The surface this nanobody covered was a largely helical face of a helix-turn-helix domain-containing protein, where exposed hydrophobic side chains lay among charged ones. All structures and binding outcomes here came from computation, and none was measured.

Target: MKEKKIIDLWRSGLSKNKIAEIYRREYNMQIKIIRSSVRHRHSGRFITNYEALSIVERTVYRYLKGENK

Starting nanobody, numbered sequentially along the chain: QVQLQESGGGLVQPGGSLRLSCAASGRTSNSIAMSWFRQAPGKEREFVAVAFRLFGTTFYADSVQGRFTVSRDDAKNTVYLQMNSLKPEDTAVYYCAIYLYTSDGELYRYWGQGTQVTVSA

Modelled complex:
Amino acid sequence: MKEKKIIDLWRSGLSKNKIAEIYRREYNMQIKIIRSSVRHRHSGRFITNYEALSIVERTVYRYLKGENK
Amino acid sequence: QVQLQESGGGLVQPGGSLRLSCAASGRTSNSIAMSWFRQAPGKEREFVAVAFRLFGTTFYADSVQGRFTVSRDDAKNTVYLQMNSLKPEDTAVYYCAIYLYTSDGELYRYWGQGTQVTVSA
Repeated sequence: MKEKKIIDLWRSGLSKNKIAEIYRREYNMQIKIIRSSVRHRHSGRFITNYEALSIVERTVYRYLKGENK
Repeated sequence: QVQLQESGGGLVQPGGSLRLSCAASGRTSNSIAMSWFRQAPGKEREFVAVAFRLFGTTFYADSVQGRFTVSRDDAKNTVYLQMNSLKPEDTAVYYCAIYLYTSDGELYRYWGQGTQVTVSA
């Protein structure tokens, strides 16, 4: 699901850096919403720009490896 | 602005099921998430579930995990809450909420009017 959306954005022409920015923002917003909504629940930690970019790069790499082989 | 209309509430026996709907209208293009909260009389409003638009992630309160399913129909700007195995403790007014980004990156949350769910024998 998440990987498919990353690939859809990539194929639409967005750079990996832009996709990573969008992914990090939404991921960290998930954490914020959960923290504000569930007082005692572990929601995880915010991810950095590097972590988000790594996810996007791995996702695109796997896609290209699978599609071009 | 944005308007939210909940529907599908009602009276149901323990163990029963209900499906809530919440249709959003107005400026919804900046939506990042739609969620469900609930409030029982004399209690604070509590989180139930959230569905994120862009990457399709969902999260649930522990008390409903495995029994409730949140889903979206983006073409209709609608979020659903399928509630199964209902218990008397699920009795509450259920509120829909929508989360929107502004251009400056601020998150705003807008509430619906609520729909009553009552679970009793």

At the start, the binder's CDR2 loop set Phe55 among the target's Lys2, Lys5, Ile6, Ile22, Tyr23 and Glu26. All three CDRs met a helical ridge formed by target Met29, Gln30, Ile33 and Ile34, while framework residues Phe37 and Phe47 covered its end near target Ser37. Each step mutated the working design, meaning the best one so far.

## Step 1: F55Y

F55Y was tried, and predicted binding to the target dropped. The mutation added a hydroxyl to the CDR2 ring nestled against target Ile6, Ile22 and Tyr23. Burying a polar group there may have been costly, but the variant could not be placed reliably enough to tell. Phe55 stayed.

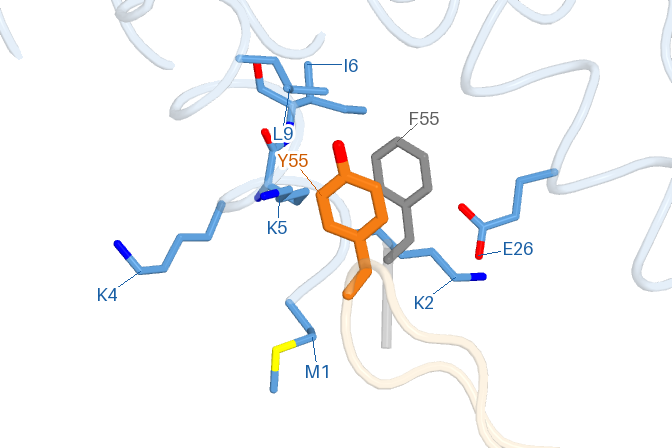
F55Y laid onto the earlier pose near target Lys2, Lys5, Ile6 and Glu26, with the old side chain gray, the new one orange and target residues blue. Throughout, dashed lines are the polar contacts of just the one model drawn; the text follows the consensus of the predictions, so the two can differ.

## Step 2: L54E/T57Y

The L54E/T57Y variant seemed, in the prediction, to bind less strongly than the working design. In CDR2, Leu54 had rested against target Lys5, and Thr57 had hydrogen-bonded to target Gln30. Glutamate might have paired with the lysine, but no dependable binding geometry emerged. Lost leucine packing or the bulk of tyrosine could have been responsible, and both mutations were discarded.

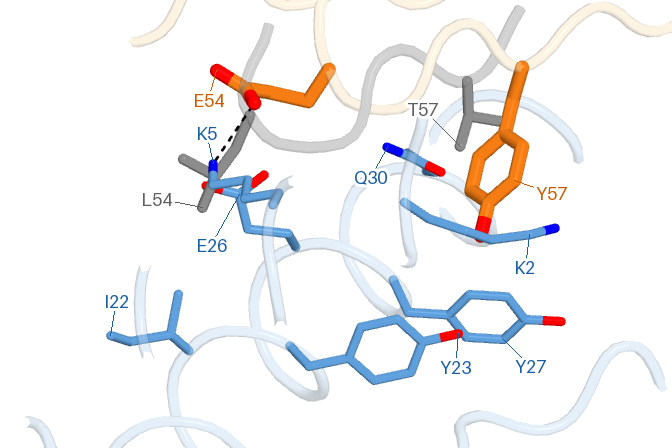
L54E/T57Y, with target Lys2, Lys5, Glu26 and Gln30 among the surrounding residues.

## Step 3: L107I

Next to the working design, the L107I variant was predicted to bind better. Leu107 in CDR3 had touched target Met29 and Ile33. Isoleucine kept only Met29, and binder Tyr101 lost its contact with target Arg25, so the contacts did not explain the gain. Isoleucine branches closer to the backbone and perhaps steadied the loop. It was carried forward.

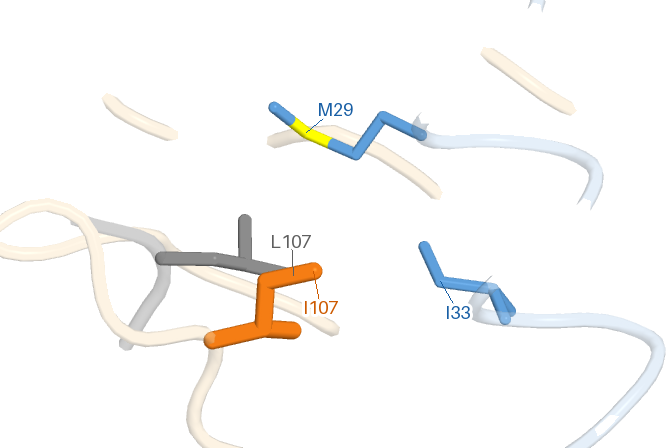
L107I beside target Met29 and Ile33.

## Step 4: T57N/Y108L

Within the binder, T57N/Y108L increased the computed affinity for the target. Asn57 kept threonine's hydrogen bond to target Gln30, added one to Thr59 and lay against Thr59 and Val60. The binder shifted as well: its Leu54 left target Lys5, while its Phe55 traded target Lys2 and Lys5 for Tyr27, Val60 and a backbone hydrogen bond to Tyr63.

An amide can both donate and accept hydrogen bonds, which plausibly suited a site between two helices. Position 108 in CDR3 made no lasting contact before or after, though an indirect contribution could not be excluded. Both mutations were kept.

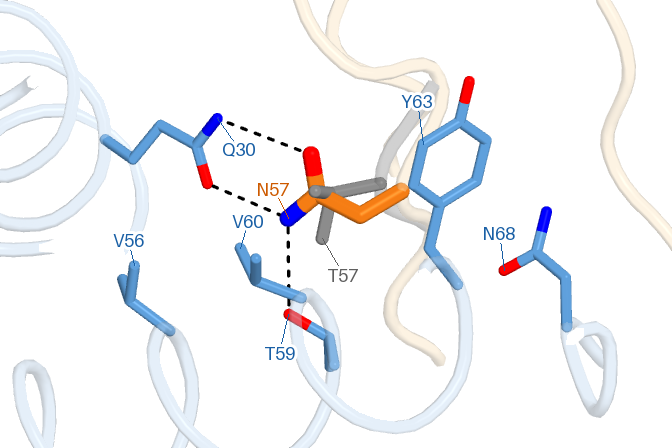
T57N near target Gln30, Thr59 and Val60, with the old binder laid onto the new pose.

## Step 5: F52Y

With F52Y, modelled binding deteriorated sharply versus the working design. Phe52 in CDR2 had pressed on target Gln30, Ile33 and Ile34, and the tyrosine variant found no convincing placement. This mostly nonpolar patch may have offered neither room nor a partner for the hydroxyl. Phe52 was retained.

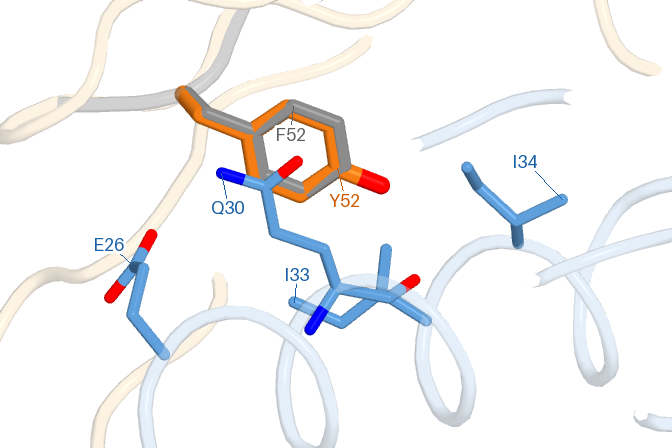
F52Y laid onto the earlier pose, beside target Glu26, Gln30, Ile33 and Ile34.

## Step 6: V50F/N57H/I107W

Introduced into this binder, V50F/N57H/I107W was a large setback for predicted binding. Val50 in CDR2 had only grazed target Ile33, Asn57 had bridged target Gln30 and Thr59, and Ile107 by now lay against target Met29, Lys32 and Ile33. Each became a larger ring, so crowding was a reasonable suspicion. Without a reliable complex or separate variants, no single mutation could be blamed, and none was kept.

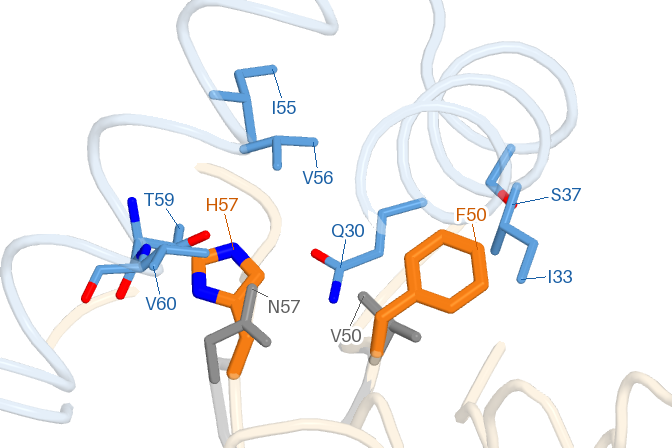
N57H and V50F laid onto the earlier pose, near target Gln30, Ile33, Ser37 and Thr59.

## Step 7: N57P

N57P was tried, and computed binding fell steeply. Proline has no amide side chain to maintain Asn57's hydrogen bonds to target Gln30 and Thr59, and its ring restricts the backbone. Either effect could have disrupted CDR2, although the variant's position was too uncertain to show which. Asn57 stayed.

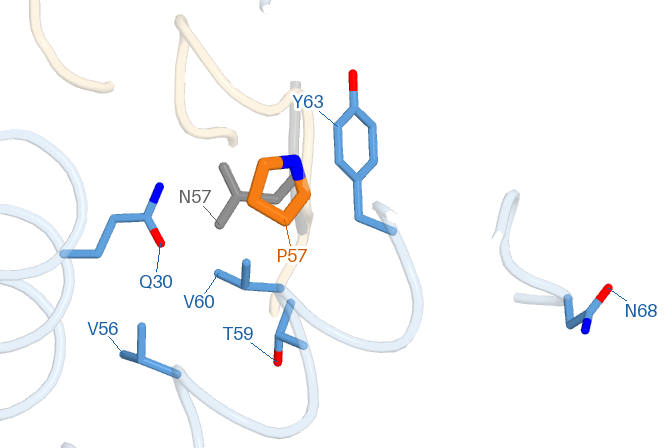
N57P among target Gln30, Val56, Thr59, Val60 and Tyr63.

## Step 8: G56R

The G56R variant appeared, by prediction, to bind about as strongly as the working design. Gly56 in CDR2 had just brushed target Tyr63. Arginine leaned on that ring and formed a salt bridge with target Glu3, but binder Phe55 lost its backbone hydrogen bond to Tyr63. The gains and the loss may have cancelled, and glycine remained.

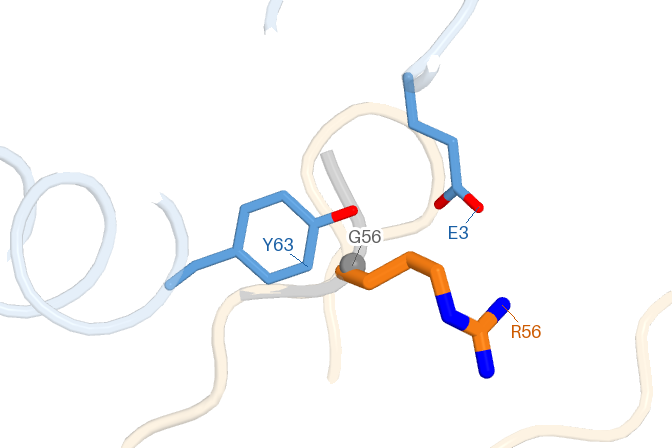
G56R with target Glu3 and Tyr63.

## Step 9: S29F/Y101R/G105D

Compared with the working design, S29F/Y101R/G105D was expected to bind about equally well. In CDR3, Asp105 formed a salt bridge with target Arg25 and touched Met29, where glycine had only skimmed target Lys32. Arg101 kept tyrosine's contact with target Met29 and also reached Arg25, bringing like charges together. Position 29 in the binder's CDR1 stayed off the interface. Attraction and repulsion perhaps balanced, and the set was not adopted.

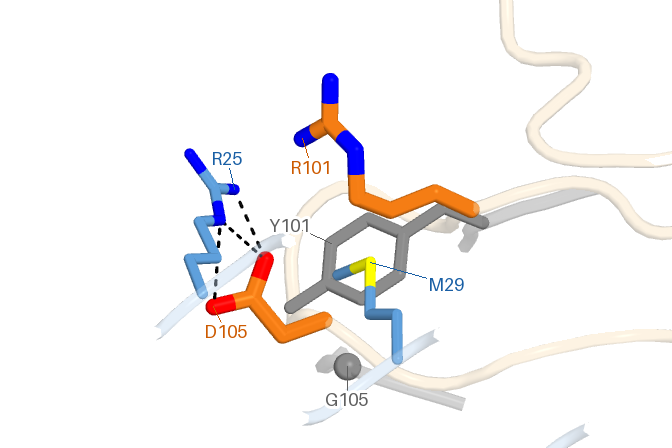
Y101R and G105D beside target Arg25 and Met29.

## Step 10: Y99A

The Y99A change greatly decreased the binder's predicted affinity. Tyr99 in CDR3 had covered target Ile33 and hydrogen-bonded to Ser37, a natural pairing for a nonpolar ring with a polar tip. Alanine was probably too short for either job, and the variant had no well-defined place on the target. Tyr99 was retained.

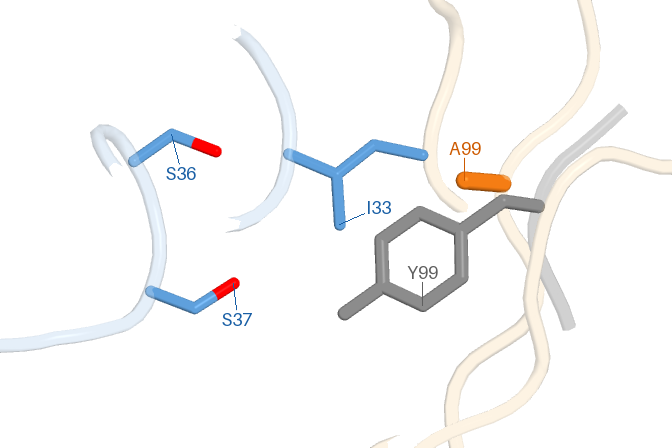
Y99A facing target Ile33, Ser36 and Ser37.

## Step 11: S31T/Y101R/T102G

With S31T/Y101R/T102G, predicted binding improved over the working design. Arg101 again kept the contact with target Met29 and added one with Arg25, despite their shared charge. Neither position 31 in CDR1 nor 102 in CDR3 held a steady contact before or after.

Since Y101R had also been part of the neutral step 9, the contacts did not account for the gain. Glycine might have let CDR3 settle differently, but that was not tested alone. All three mutations were carried forward.

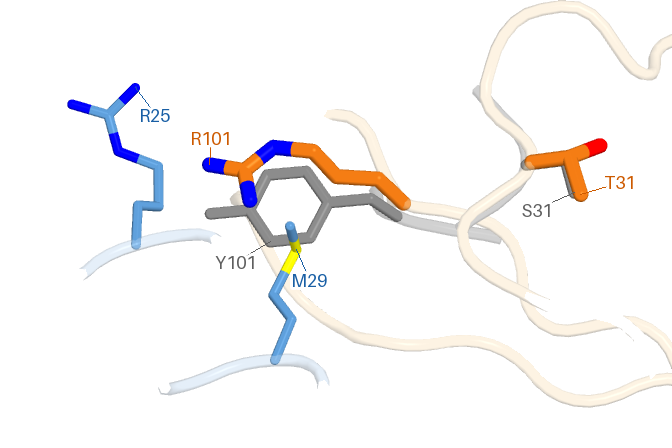
Y101R and S31T, shown with target Arg25 and Met29.

## Step 12: R53N/N57D/T58M

Introduced into CDR2, R53N/N57D/T58M was a major setback for modelled binding. Asp57 still hydrogen-bonded to target Gln30, but gave up Thr59 and Val60 and formed a salt bridge with Lys2. The binder shifted, its Phe55 leaving target Val60 and Tyr63 for Lys2 and Lys5, and its Leu54 losing Lys2. Position 53 remained out of contact, and Met58 lost threonine's faint touch on target Thr59 and Lys69.

This resembled a reversal of step 4, suggesting that a salt bridge could not replace the hold on the target's last helix. The individual effects were not separated, and the set was dropped.

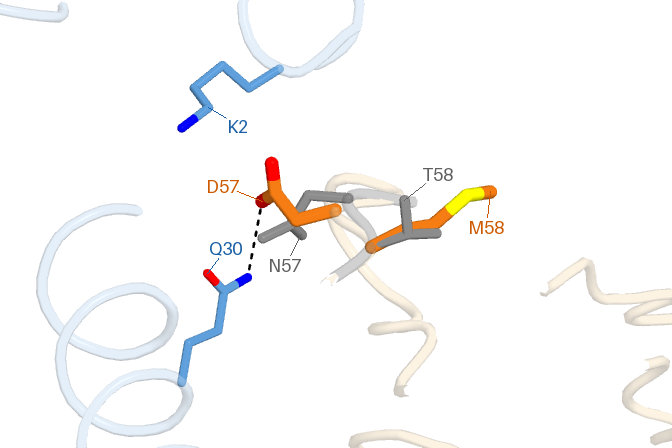
N57D and T58M with target Lys2 and Gln30, the old binder laid onto the new pose.

## Step 13: R101P

R101P was tried, and predicted binding held roughly steady. Proline gave up arginine's contacts with target Arg25 and Met29, along with the nearby like charge. In a shifted pose, binder Phe55 exchanged target Ile6 for Lys5 and binder Phe59 reached target His42, while binder Ile32 and Leu54 lost target Ile33 and Lys2, respectively. Arginine's contacts thus looked dispensable, but with nothing gained, Arg101 stayed.

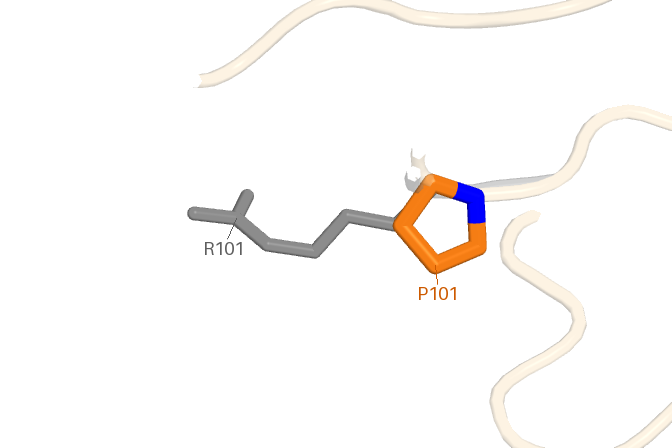
R101P with the old binder laid onto the new pose, and no target residue close enough to draw.

## Step 14: F59N

The F59N variant seemed to bind far less strongly than the working design, as computed. Phe59 in CDR2 had spanned target Val38, Ile55 and Thr59, linking a loop to the last helix. A small polar amide was probably a poor cover for those branched side chains, and no trustworthy arrangement of the complex emerged. Phe59 was kept.

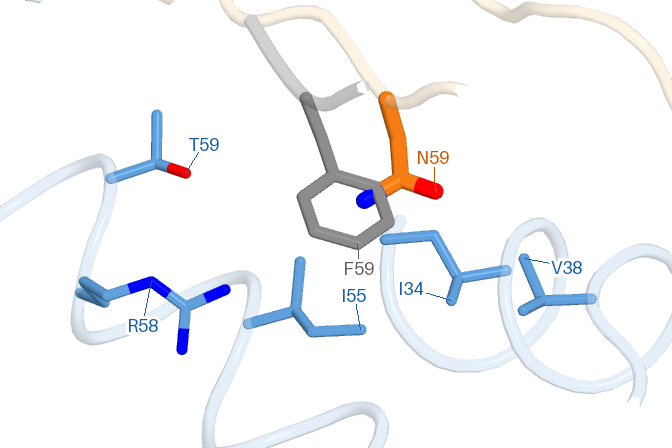
F59N near target Ile34, Val38, Ile55, Arg58 and Thr59.

## Step 15: I32T/F52L/Y99L

Next to the working design, I32T/F52L/Y99L was predicted to bind much worse. The original residues had all converged on target Ile33. Ile32 in CDR1 had also touched target Met29, Phe52 had met target Gln30 and Ile34, and Tyr99 had bonded to target Ser37. Shrinking them together likely stripped much of the cover from this ridge, though the variant could not be positioned with confidence. None was adopted.

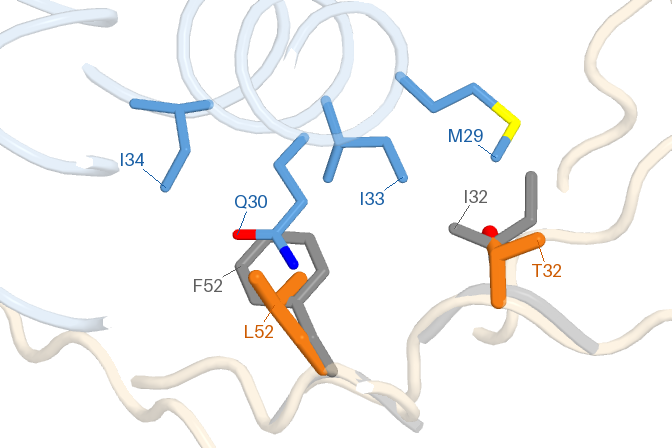
F52L and I32T laid onto the earlier pose, against target Met29, Gln30, Ile33 and Ile34.

## Step 16: F55Y

Within the updated binder, F55Y decreased predicted affinity, as it had in step 1. This time tyrosine could be placed, and it matched phenylalanine's contacts with target Ile6, Tyr23, Glu26, Tyr27, Val60 and Tyr63, including the backbone hydrogen bond to Tyr63. The contacts alone therefore did not explain the loss. The hydroxyl gained no hydrogen bond to the target, so it may have shed water without compensation. Phe55 stayed.

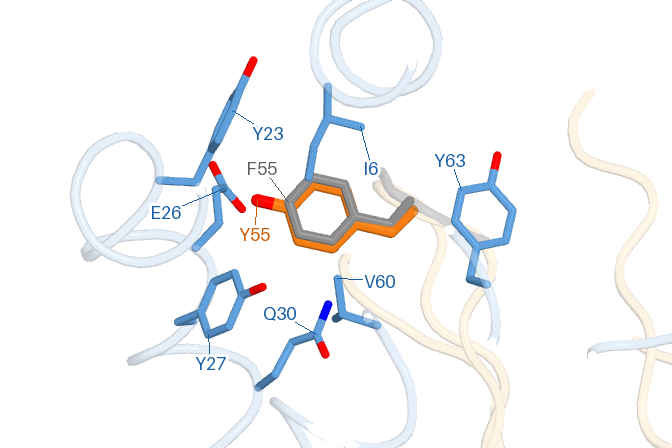
F55Y among target Ile6, Tyr23, Glu26, Tyr27, Val60 and Tyr63.

## The resulting design

The best design overall came from step 11 and carried S31T/T57N/Y101R/T102G/L107I/Y108L. It was predicted to bind far better than the starting nanobody, with moderate confidence in the modelled interface.

Final sequence: QVQLQESGGGLVQPGGSLRLSCAASGRTSNTIAMSWFRQAPGKEREFVAVAFRLFGNTFYADSVQGRFTVSRDDAKNTVYLQMNSLKPEDTAVYYCAIYLRGSDGEILRYWGQGTQVTVSA

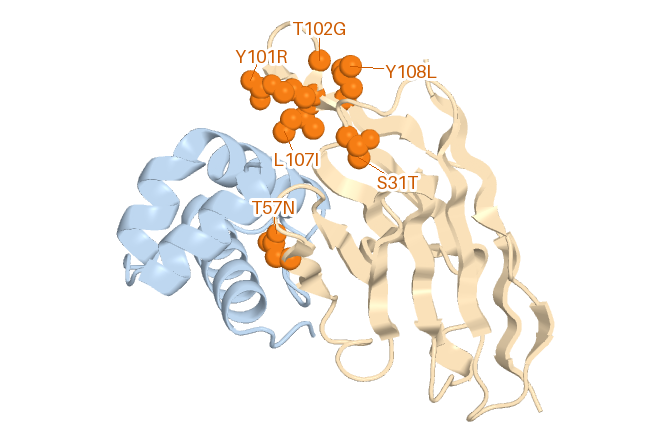
The final complex, with the target pale blue, the binder pale orange and side chains that differ from the start as orange spheres.

## What this target wanted

The predictions favored an aromatic core on the binder: Phe55 in the pocket around target Ile6, Tyr23, Tyr27 and Val60, Phe52 on target Ile33 and Ile34, and Phe59 across target Val38 and Ile55. Tyrosine suited position 99, where it could bond to target Ser37. Binder Ile32 and Ile107 added nonpolar cover around target Met29 and Ile33, with framework Phe37 and Phe47 at the end of the ridge. At position 57, the best designs used a compact, neutral asparagine to bridge target Gln30 and Thr59.

Binder positions 56 and 101 tolerated quite different side chains, and no variant with a new salt bridge came out ahead. The predictions argued against hydroxyls on the rings at 52 and 55, small replacements at 59 and 99, proline at 57, and combinations that put a ring or a negative charge at 57.